Side-chain swaps in a minibinder against a phage-encoded protein from Bacilli

Target sequence: MTDLKIEEILSNPDTIIELATQLKTERSGRLIAEQQVKELQPKADYYDQILANKGLVTTTSIAKNYGMTANELNKLLHDLGIQYNQSGSWYLYSKYQSNGYTHTIPVPYKHKDGREDIKPQTKWTQKGHIFIYETLKQHDVLPMIEQDQSA

Starting binder sequence: DKKEEALKILREPFLQFIDPDDIEEYEKMSNEEFVVSVVLQEFGNVESAKEFISDYLDDEEVEILLELFEKAFKEFY

Modelled complex:
């Protein structure tokens, strides 16, 4: 398979499916094509899922893709040296801060007596969501869609 | 018994900190899982959590939950 055909497969999921069903030789050629589709289709599906949402996403929403709680994902990202907790809020280390990965939003809440207050909450951009995916993949942590192919 | 009742009381006030898009994920948690998750995510220390929950709970209930929160923070960090 040429590099041009690989790029065509990556850019068009329907082409990927057609290629997978068009095994030209029985044994070795079929196995190679099946392995390539197996690796490409779930990766393309997850990137498409991220790109379909232009807005900010919560850590809880991302963690759900991995079968984790938000606390588990936050701890993992902390252990990997990506973020730290300060006063109940998660912040990126300076190495990652200027890449457009997160946005911090003031969220109002009320005390029992009606007194209003604000807590900062960090949300992830599309770029930040992709960064988490690539970083976790380097540590053999994959989203469930790459483990369970339902397309 | 007293612990579970206190946790039930805190569930509604703590929902304020949960993004509406995430509510389904948190609704399937037990009361203890939910309250501990919010404390770890949103308050960052036992003193801040104590200040908030003291409006809703009596002194005995607060003390019981602070022990739970101290354990959770120790295990998380």

The target was a phage-encoded protein from Bacilli, possibly a single domain of it, and the binder was a helical minibinder of 77 residues. All structures and outcomes described here were computed, and none was measured experimentally.

The site spanned helices, strands and loops of the target. In the starting model, binder Q16, F17 and F52 met target Y109, binder E42 and F43 lay against target K119, and binder Y56 reached target K112. Binder D19, D22, E25 and Y26 faced the patch around target T58 and T60, with D19 forming a salt bridge to target K123. Binder S37, L40 and F76 gathered around target N71. Each variant was made from, and compared with, the best design at that point, called the current lead.

Variant 1. Upon F17I, the complex was predicted to form less readily. Binder F17, in helix 1, had rested against target Y109 and K119 while its backbone hydrogen-bonded to target Q121. The variant could not be placed reliably on the target, so its contacts were unknown. Isoleucine is hydrophobic but branches close to the backbone, and it may have been a poor substitute for a flat ring. The starting design remained the current lead.

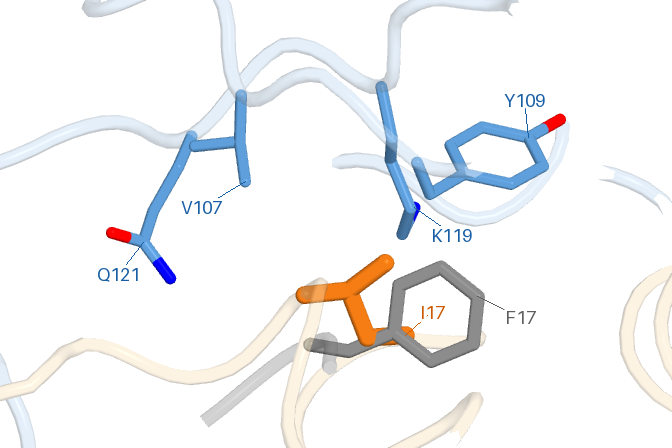
F17I near target V107, Y109, K119 and Q121, with the old side chain in gray, the new one in orange and target residues in blue. Each close-up shows one of several predicted models, with close polar atoms joined by dashes; the text counts only contacts that most of the models share.

Variant 2. For E25D, the computed call was that binding was about flat. Binder E25, in helix 2, had touched target T60, whereas the shorter D25 lay against target K64 and formed a salt bridge with it. One contact apparently compensated for the other, suggesting that either acid suited this position. The swap was not kept.

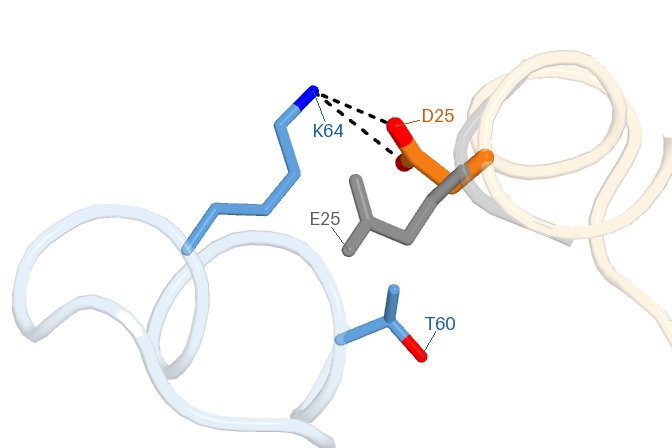
E25D beside target T60 and K64.

Variant 3. The swap F43Q was predicted to hurt binding. Binder F43, in helix 3, had leaned on target K119, and no dependable arrangement emerged with glutamine. A lysine offers a long hydrocarbon stem beneath its charge, which a phenyl ring can probably cover better than a polar amide. The current lead was unchanged.

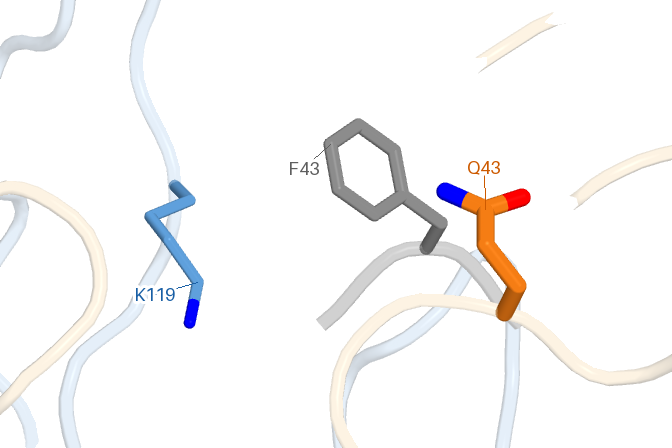
F43Q beside target K119.

Variant 4. With D22E, the modelled complex formed less readily. Binder D22, in helix 2, had hydrogen-bonded to target T58 and fitted against both T58 and T60. The position of the variant on the target was uncertain. Since the charge was conserved, the extra length and flexibility of glutamate were the likely liabilities, and the swap was dropped.

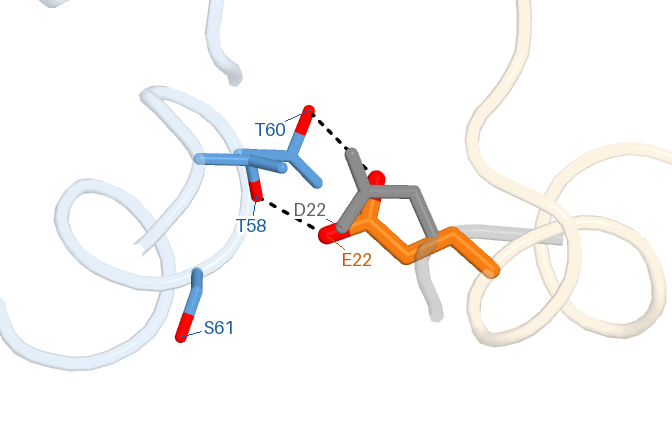
D22E near target T58, T60 and S61.

Variant 5. The prediction for Q41R+F76Y was that binding was down. Binder Q41, in helix 3, had only grazed target A70, N71 and G88. Binder F76, in helix 5, had nestled against target N71, K75 and W90, with a backbone hydrogen bond to K75. No trustworthy complex was obtained. Either a new positive charge near a lysine-rich site or a hydroxyl on the fitted ring could have been responsible, and neither swap was retained.

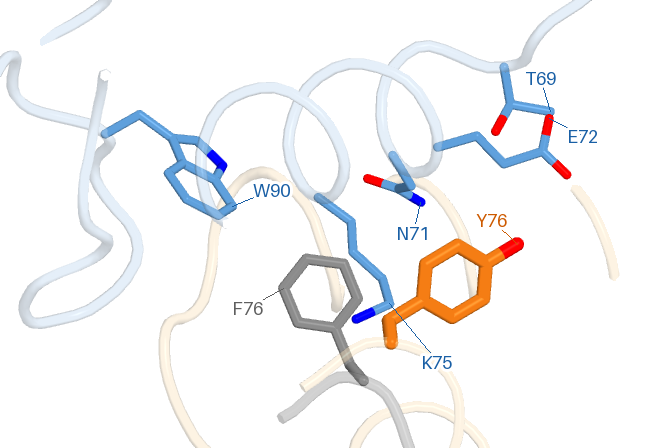
F76Y among target T69, N71, E72, K75 and W90.

Variant 6. The swap F17M was predicted to hurt binding greatly. The model gave no clear placement to compare with the contacts of binder F17 at target Y109, K119 and Q121. Methionine is flexible and unbranched, yet it fared even worse than isoleucine, suggesting that hydrophobicity alone was insufficient here. The swap was discarded.

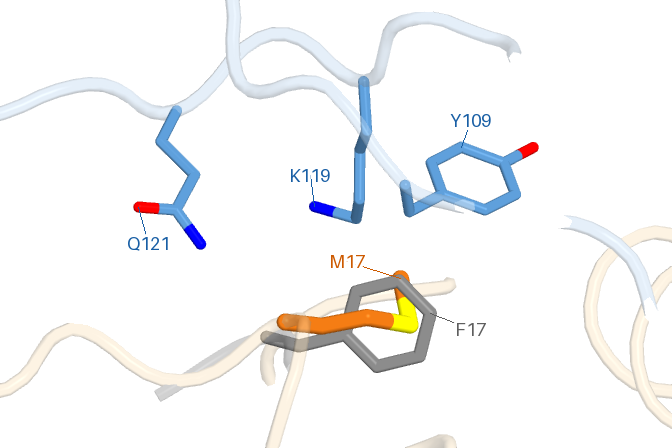
F17M near target Y109, K119 and Q121.

Variant 7. Upon D22E+Q41K, the complex was expected to form less readily. The pair altered the binder aspartate at target T58 and T60 and the glutamine skirting target A70, N71 and G88, and the resulting binding geometry was unresolved. D22E alone had given a similar decline, so the lysine offered no evident rescue. The starting design stayed in place.

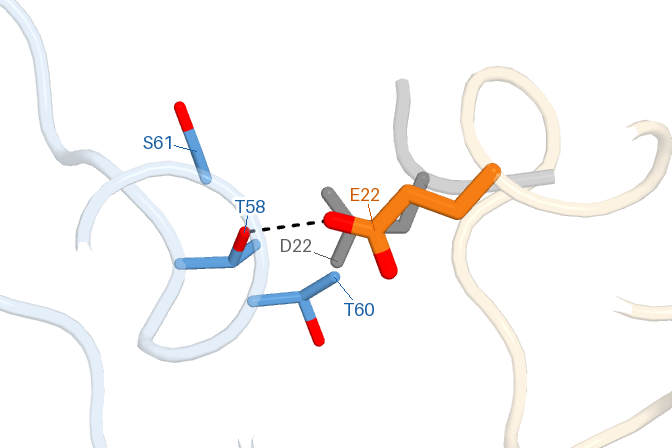
D22E, from the variant also carrying Q41K, near target T58, T60 and S61.

Variant 8. For S37Y+F76M, predicted binding was sharply down. Binder S37, in helix 3, had made a backbone hydrogen bond to target N71, which binder F76 also touched along with target K75 and W90. The variant found no convincing position. A bulky tyrosine may have crowded the approach to target N71, or methionine may have covered target W90 less well than a ring did. The two effects could not be separated, and both swaps were dropped.

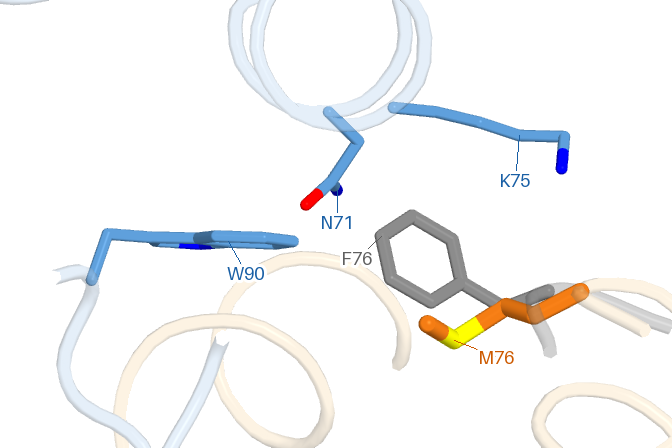
F76M near target N71, K75 and W90, with the variant laid onto the earlier design's pose.

Variant 9. The swap D55E was predicted to help binding. Binder D55, in helix 4, had only brushed target H111 and K112. E55 lay against H111 and hydrogen-bonded both to it and to the backbone of K112, so the added methylene probably brought the carboxylate within reach of these partners. Elsewhere, binder Y77 gained contact with target W90, while binder E42 no longer leaned on target K119. This variant became the current lead.

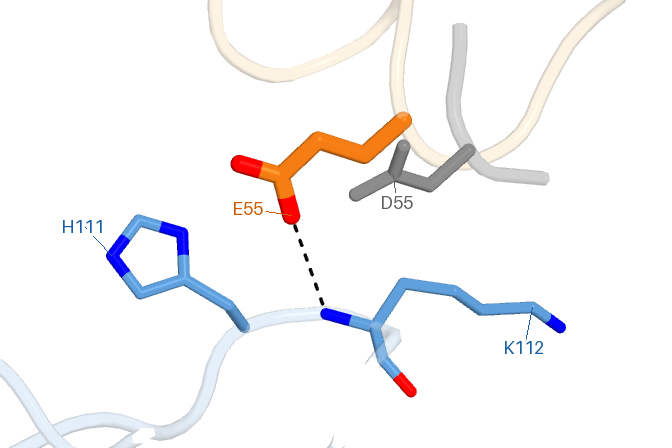
D55E beside target H111 and K112.

Variant 10. With Y56L, the modelled complex formed far less readily. Binder Y56, in helix 4, had rested along target K112 and hydrogen-bonded to its backbone. No reliable complex was found with leucine, which has neither a ring to lay along a lysine nor a side-chain polar group. Either loss could have mattered, and Y56 was kept.

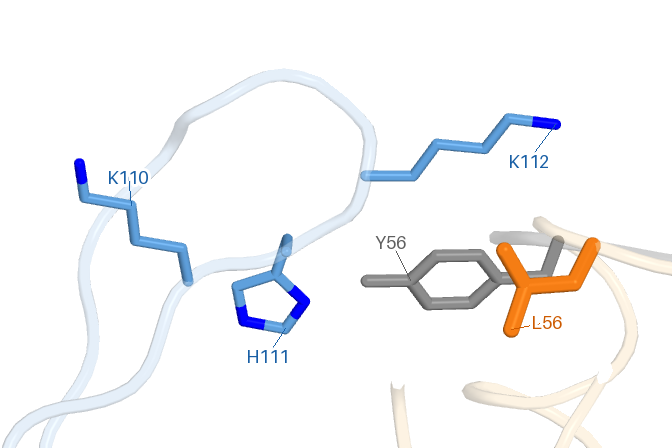
Y56L near target K110, H111 and K112.

Variant 11. The computed call for F17Y was that binding was far down. Binder F17 still sat against target Y109 and K119 in the current lead, but the tyrosine variant could not be positioned with certainty. Because only a hydroxyl had been added, aromaticity was evidently not enough either. Together with the isoleucine and methionine results, this suggested a need for the particular shape and nonpolar edge of phenylalanine. The swap was not adopted.

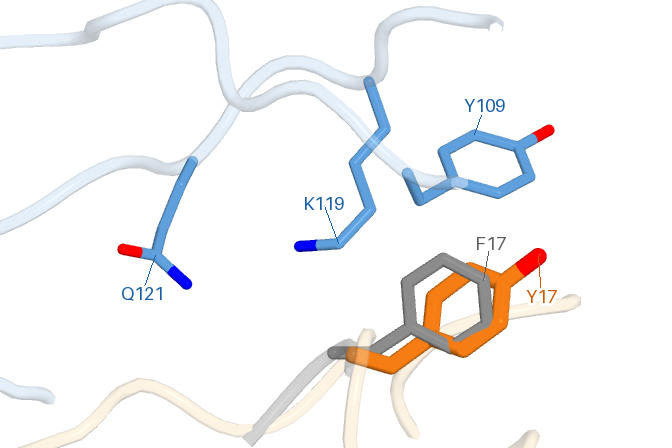
F17Y near target Y109, K119 and Q121.

Variant 12. The pair E42G+F52W was predicted to hurt binding severely. Binder E42, in helix 3, had touched and hydrogen-bonded to target Q121, and G42 retained only the backbone hydrogen bond to target K119. In helix 4, binder W52 met target Y109 as F52 had. Binder F17 also lost its backbone hydrogen bond to target Q121. Glycine may have left Q121 uncovered or loosened the helix, or the larger indole may have displaced its neighbours. Neither swap was isolated, and neither was kept.

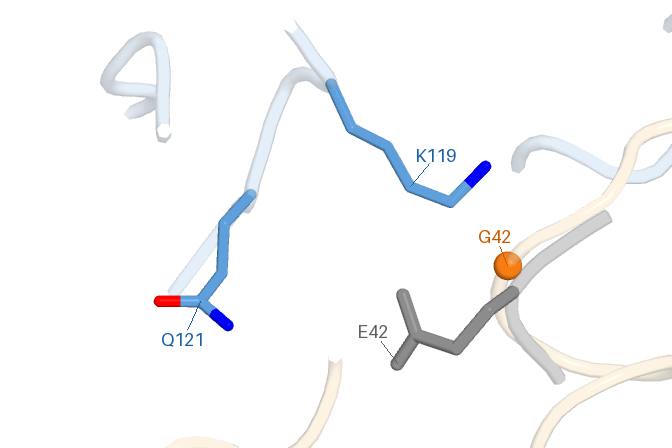
E42G beside target K119 and Q121.

Variant 13. Upon S54E, the complex was predicted to form more readily. Binder position 54, in helix 4, had no persistent target contact before or after. Elsewhere, binder E25 and E42 gained contact with target K64 and K119, respectively, while binder Y77 lost its contact and hydrogen bond with target N85. These shifts did not clearly explain the gain. Glutamate may have stabilized the helix or added distant attraction to the site's lysines. The variant, carrying D55E+S54E, became the current lead.

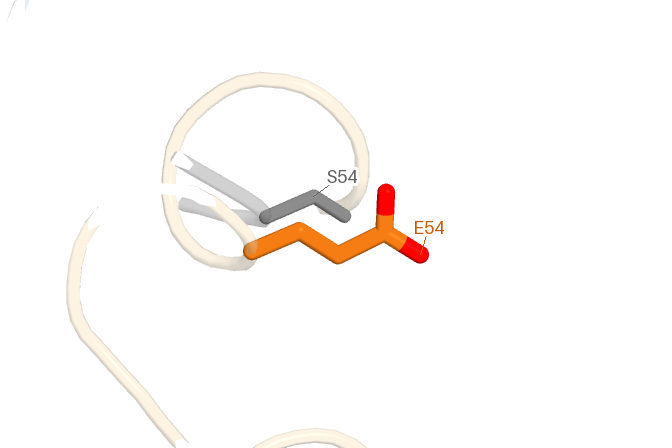
S54E, with no target residue close enough to be drawn.

Variant 14. For D22E+F76L, modelled binding was steeply down. Binder E22 kept the contacts of D22 at target T58 and T60, including the hydrogen bond to T58. Binder L76, however, only skimmed target N71 and K75 and no longer reached W90. Binder Q41 gained a hydrogen bond to target T60, but binder S37 lost its backbone bond to target N71, and binder E25 and E42 came away from target T60 and K119. The smaller leucine plausibly weakened this patch, although D22E had been unfavourable alone and could have shared the cost. The current lead was retained.

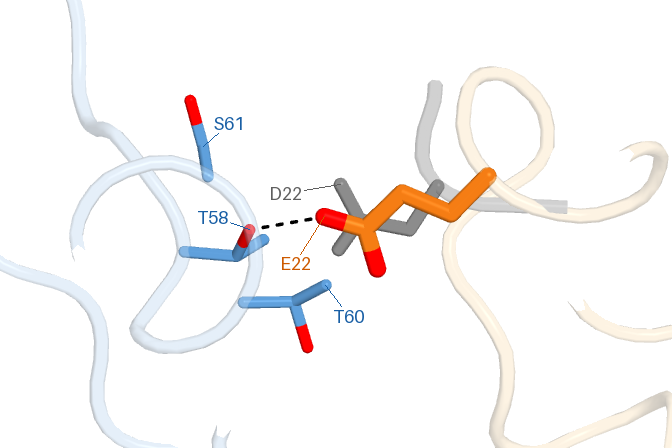
D22E, from the variant also carrying F76L, near target T58, T60 and S61.

Variant 15. The pair D22E+E55D was predicted to hurt binding greatly. It lengthened the binder acid facing target T58 and T60 and shortened the one bonded to target H111 and the K112 backbone. No credible placement resulted. The composition was unchanged, and each swap had been the less favoured choice when compared alone, so the two positions appeared to need acids of different reach. Both swaps were discarded.

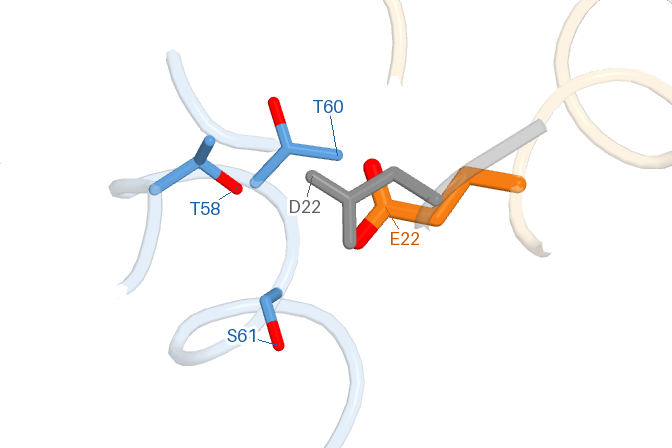
D22E, from the variant also carrying E55D, near target T58, T60 and S61.

Variant 16. With F17Y, now in the D55E+S54E background, the complex was predicted to form far less readily. Binder F17 had kept its contacts with target Y109, K119 and Q121, and the tyrosine variant again lacked a well-defined position. The added glutamate at binder position 54 apparently did not make the hydroxyl tolerable, and F17 stayed.

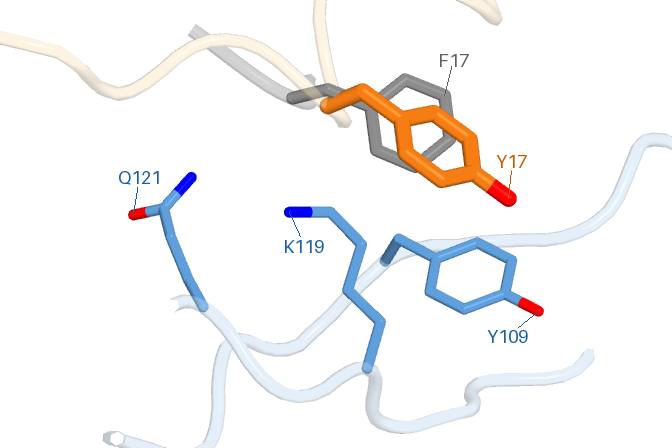
F17Y, in the D55E+S54E background, near target Y109, K119 and Q121.

Variant 17. The prediction for P20V+E42F was that binding was strongly up. Binder position 20, in helix 2, made no lasting target contact as either proline or valine. Binder E42 had lain against target K119, formed a salt bridge with it and hydrogen-bonded to target Q121. F42 gave up those interactions, kept the backbone hydrogen bond to K119 and laid its ring against Q121. Binder S37 gained a further hydrogen bond to target N71. Covering Q121 may have been worth more than an exposed salt bridge, but valine could also have altered the start of helix 2, so neither swap could be credited alone. Both were carried forward.

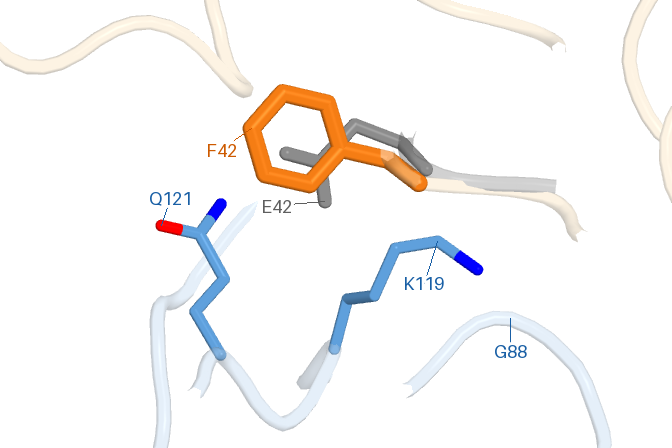
E42F near target G88, K119 and Q121.

The best design overall carried P20V+E42F+S54E+D55E. It was predicted to bind far better than the starting design, and its interface was modelled with confidence.

Final binder sequence: DKKEEALKILREPFLQFIDVDDIEEYEKMSNEEFVVSVVLQFFGNVESAKEFIEEYLDDEEVEILLELFEKAFKEFY

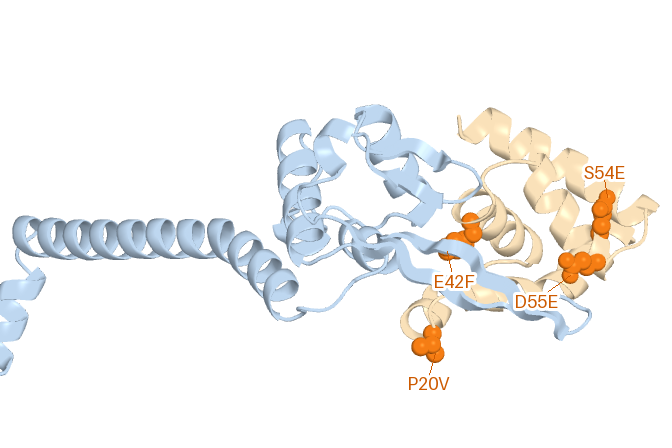
The whole final complex, with the target in pale blue, the binder in pale orange and the side chains that differ from the start as orange spheres.

Taken together, the predictions favoured aromatic side chains against the target's rings and lysine stems. The clearest cases were binder F17 at target Y109 and K119, binder F43 at target K119, and binder Y56 at target K112. Binder F52 at target Y109 and binder F76 at target N71, K75 and W90 fitted this pattern, although they were changed only in pairs. Among the acids, the predictions favoured a short aspartate at binder position 22 for target T58 and T60, and a longer glutamate at position 55 for target H111 and the K112 backbone. Either acid served at binder position 25. Away from direct contact, binder E54 was favoured, as was V20 in combination with F42, whose ring covered target Q121.

The predictions argued against isoleucine, methionine or tyrosine at binder position 17, glutamine at 43, leucine at 56 and glutamate at 22. On the weaker evidence of paired swaps, they also disfavoured tyrosine at 37, a basic residue at 41, glycine at 42, tryptophan at 52 and the replacements tried at 76.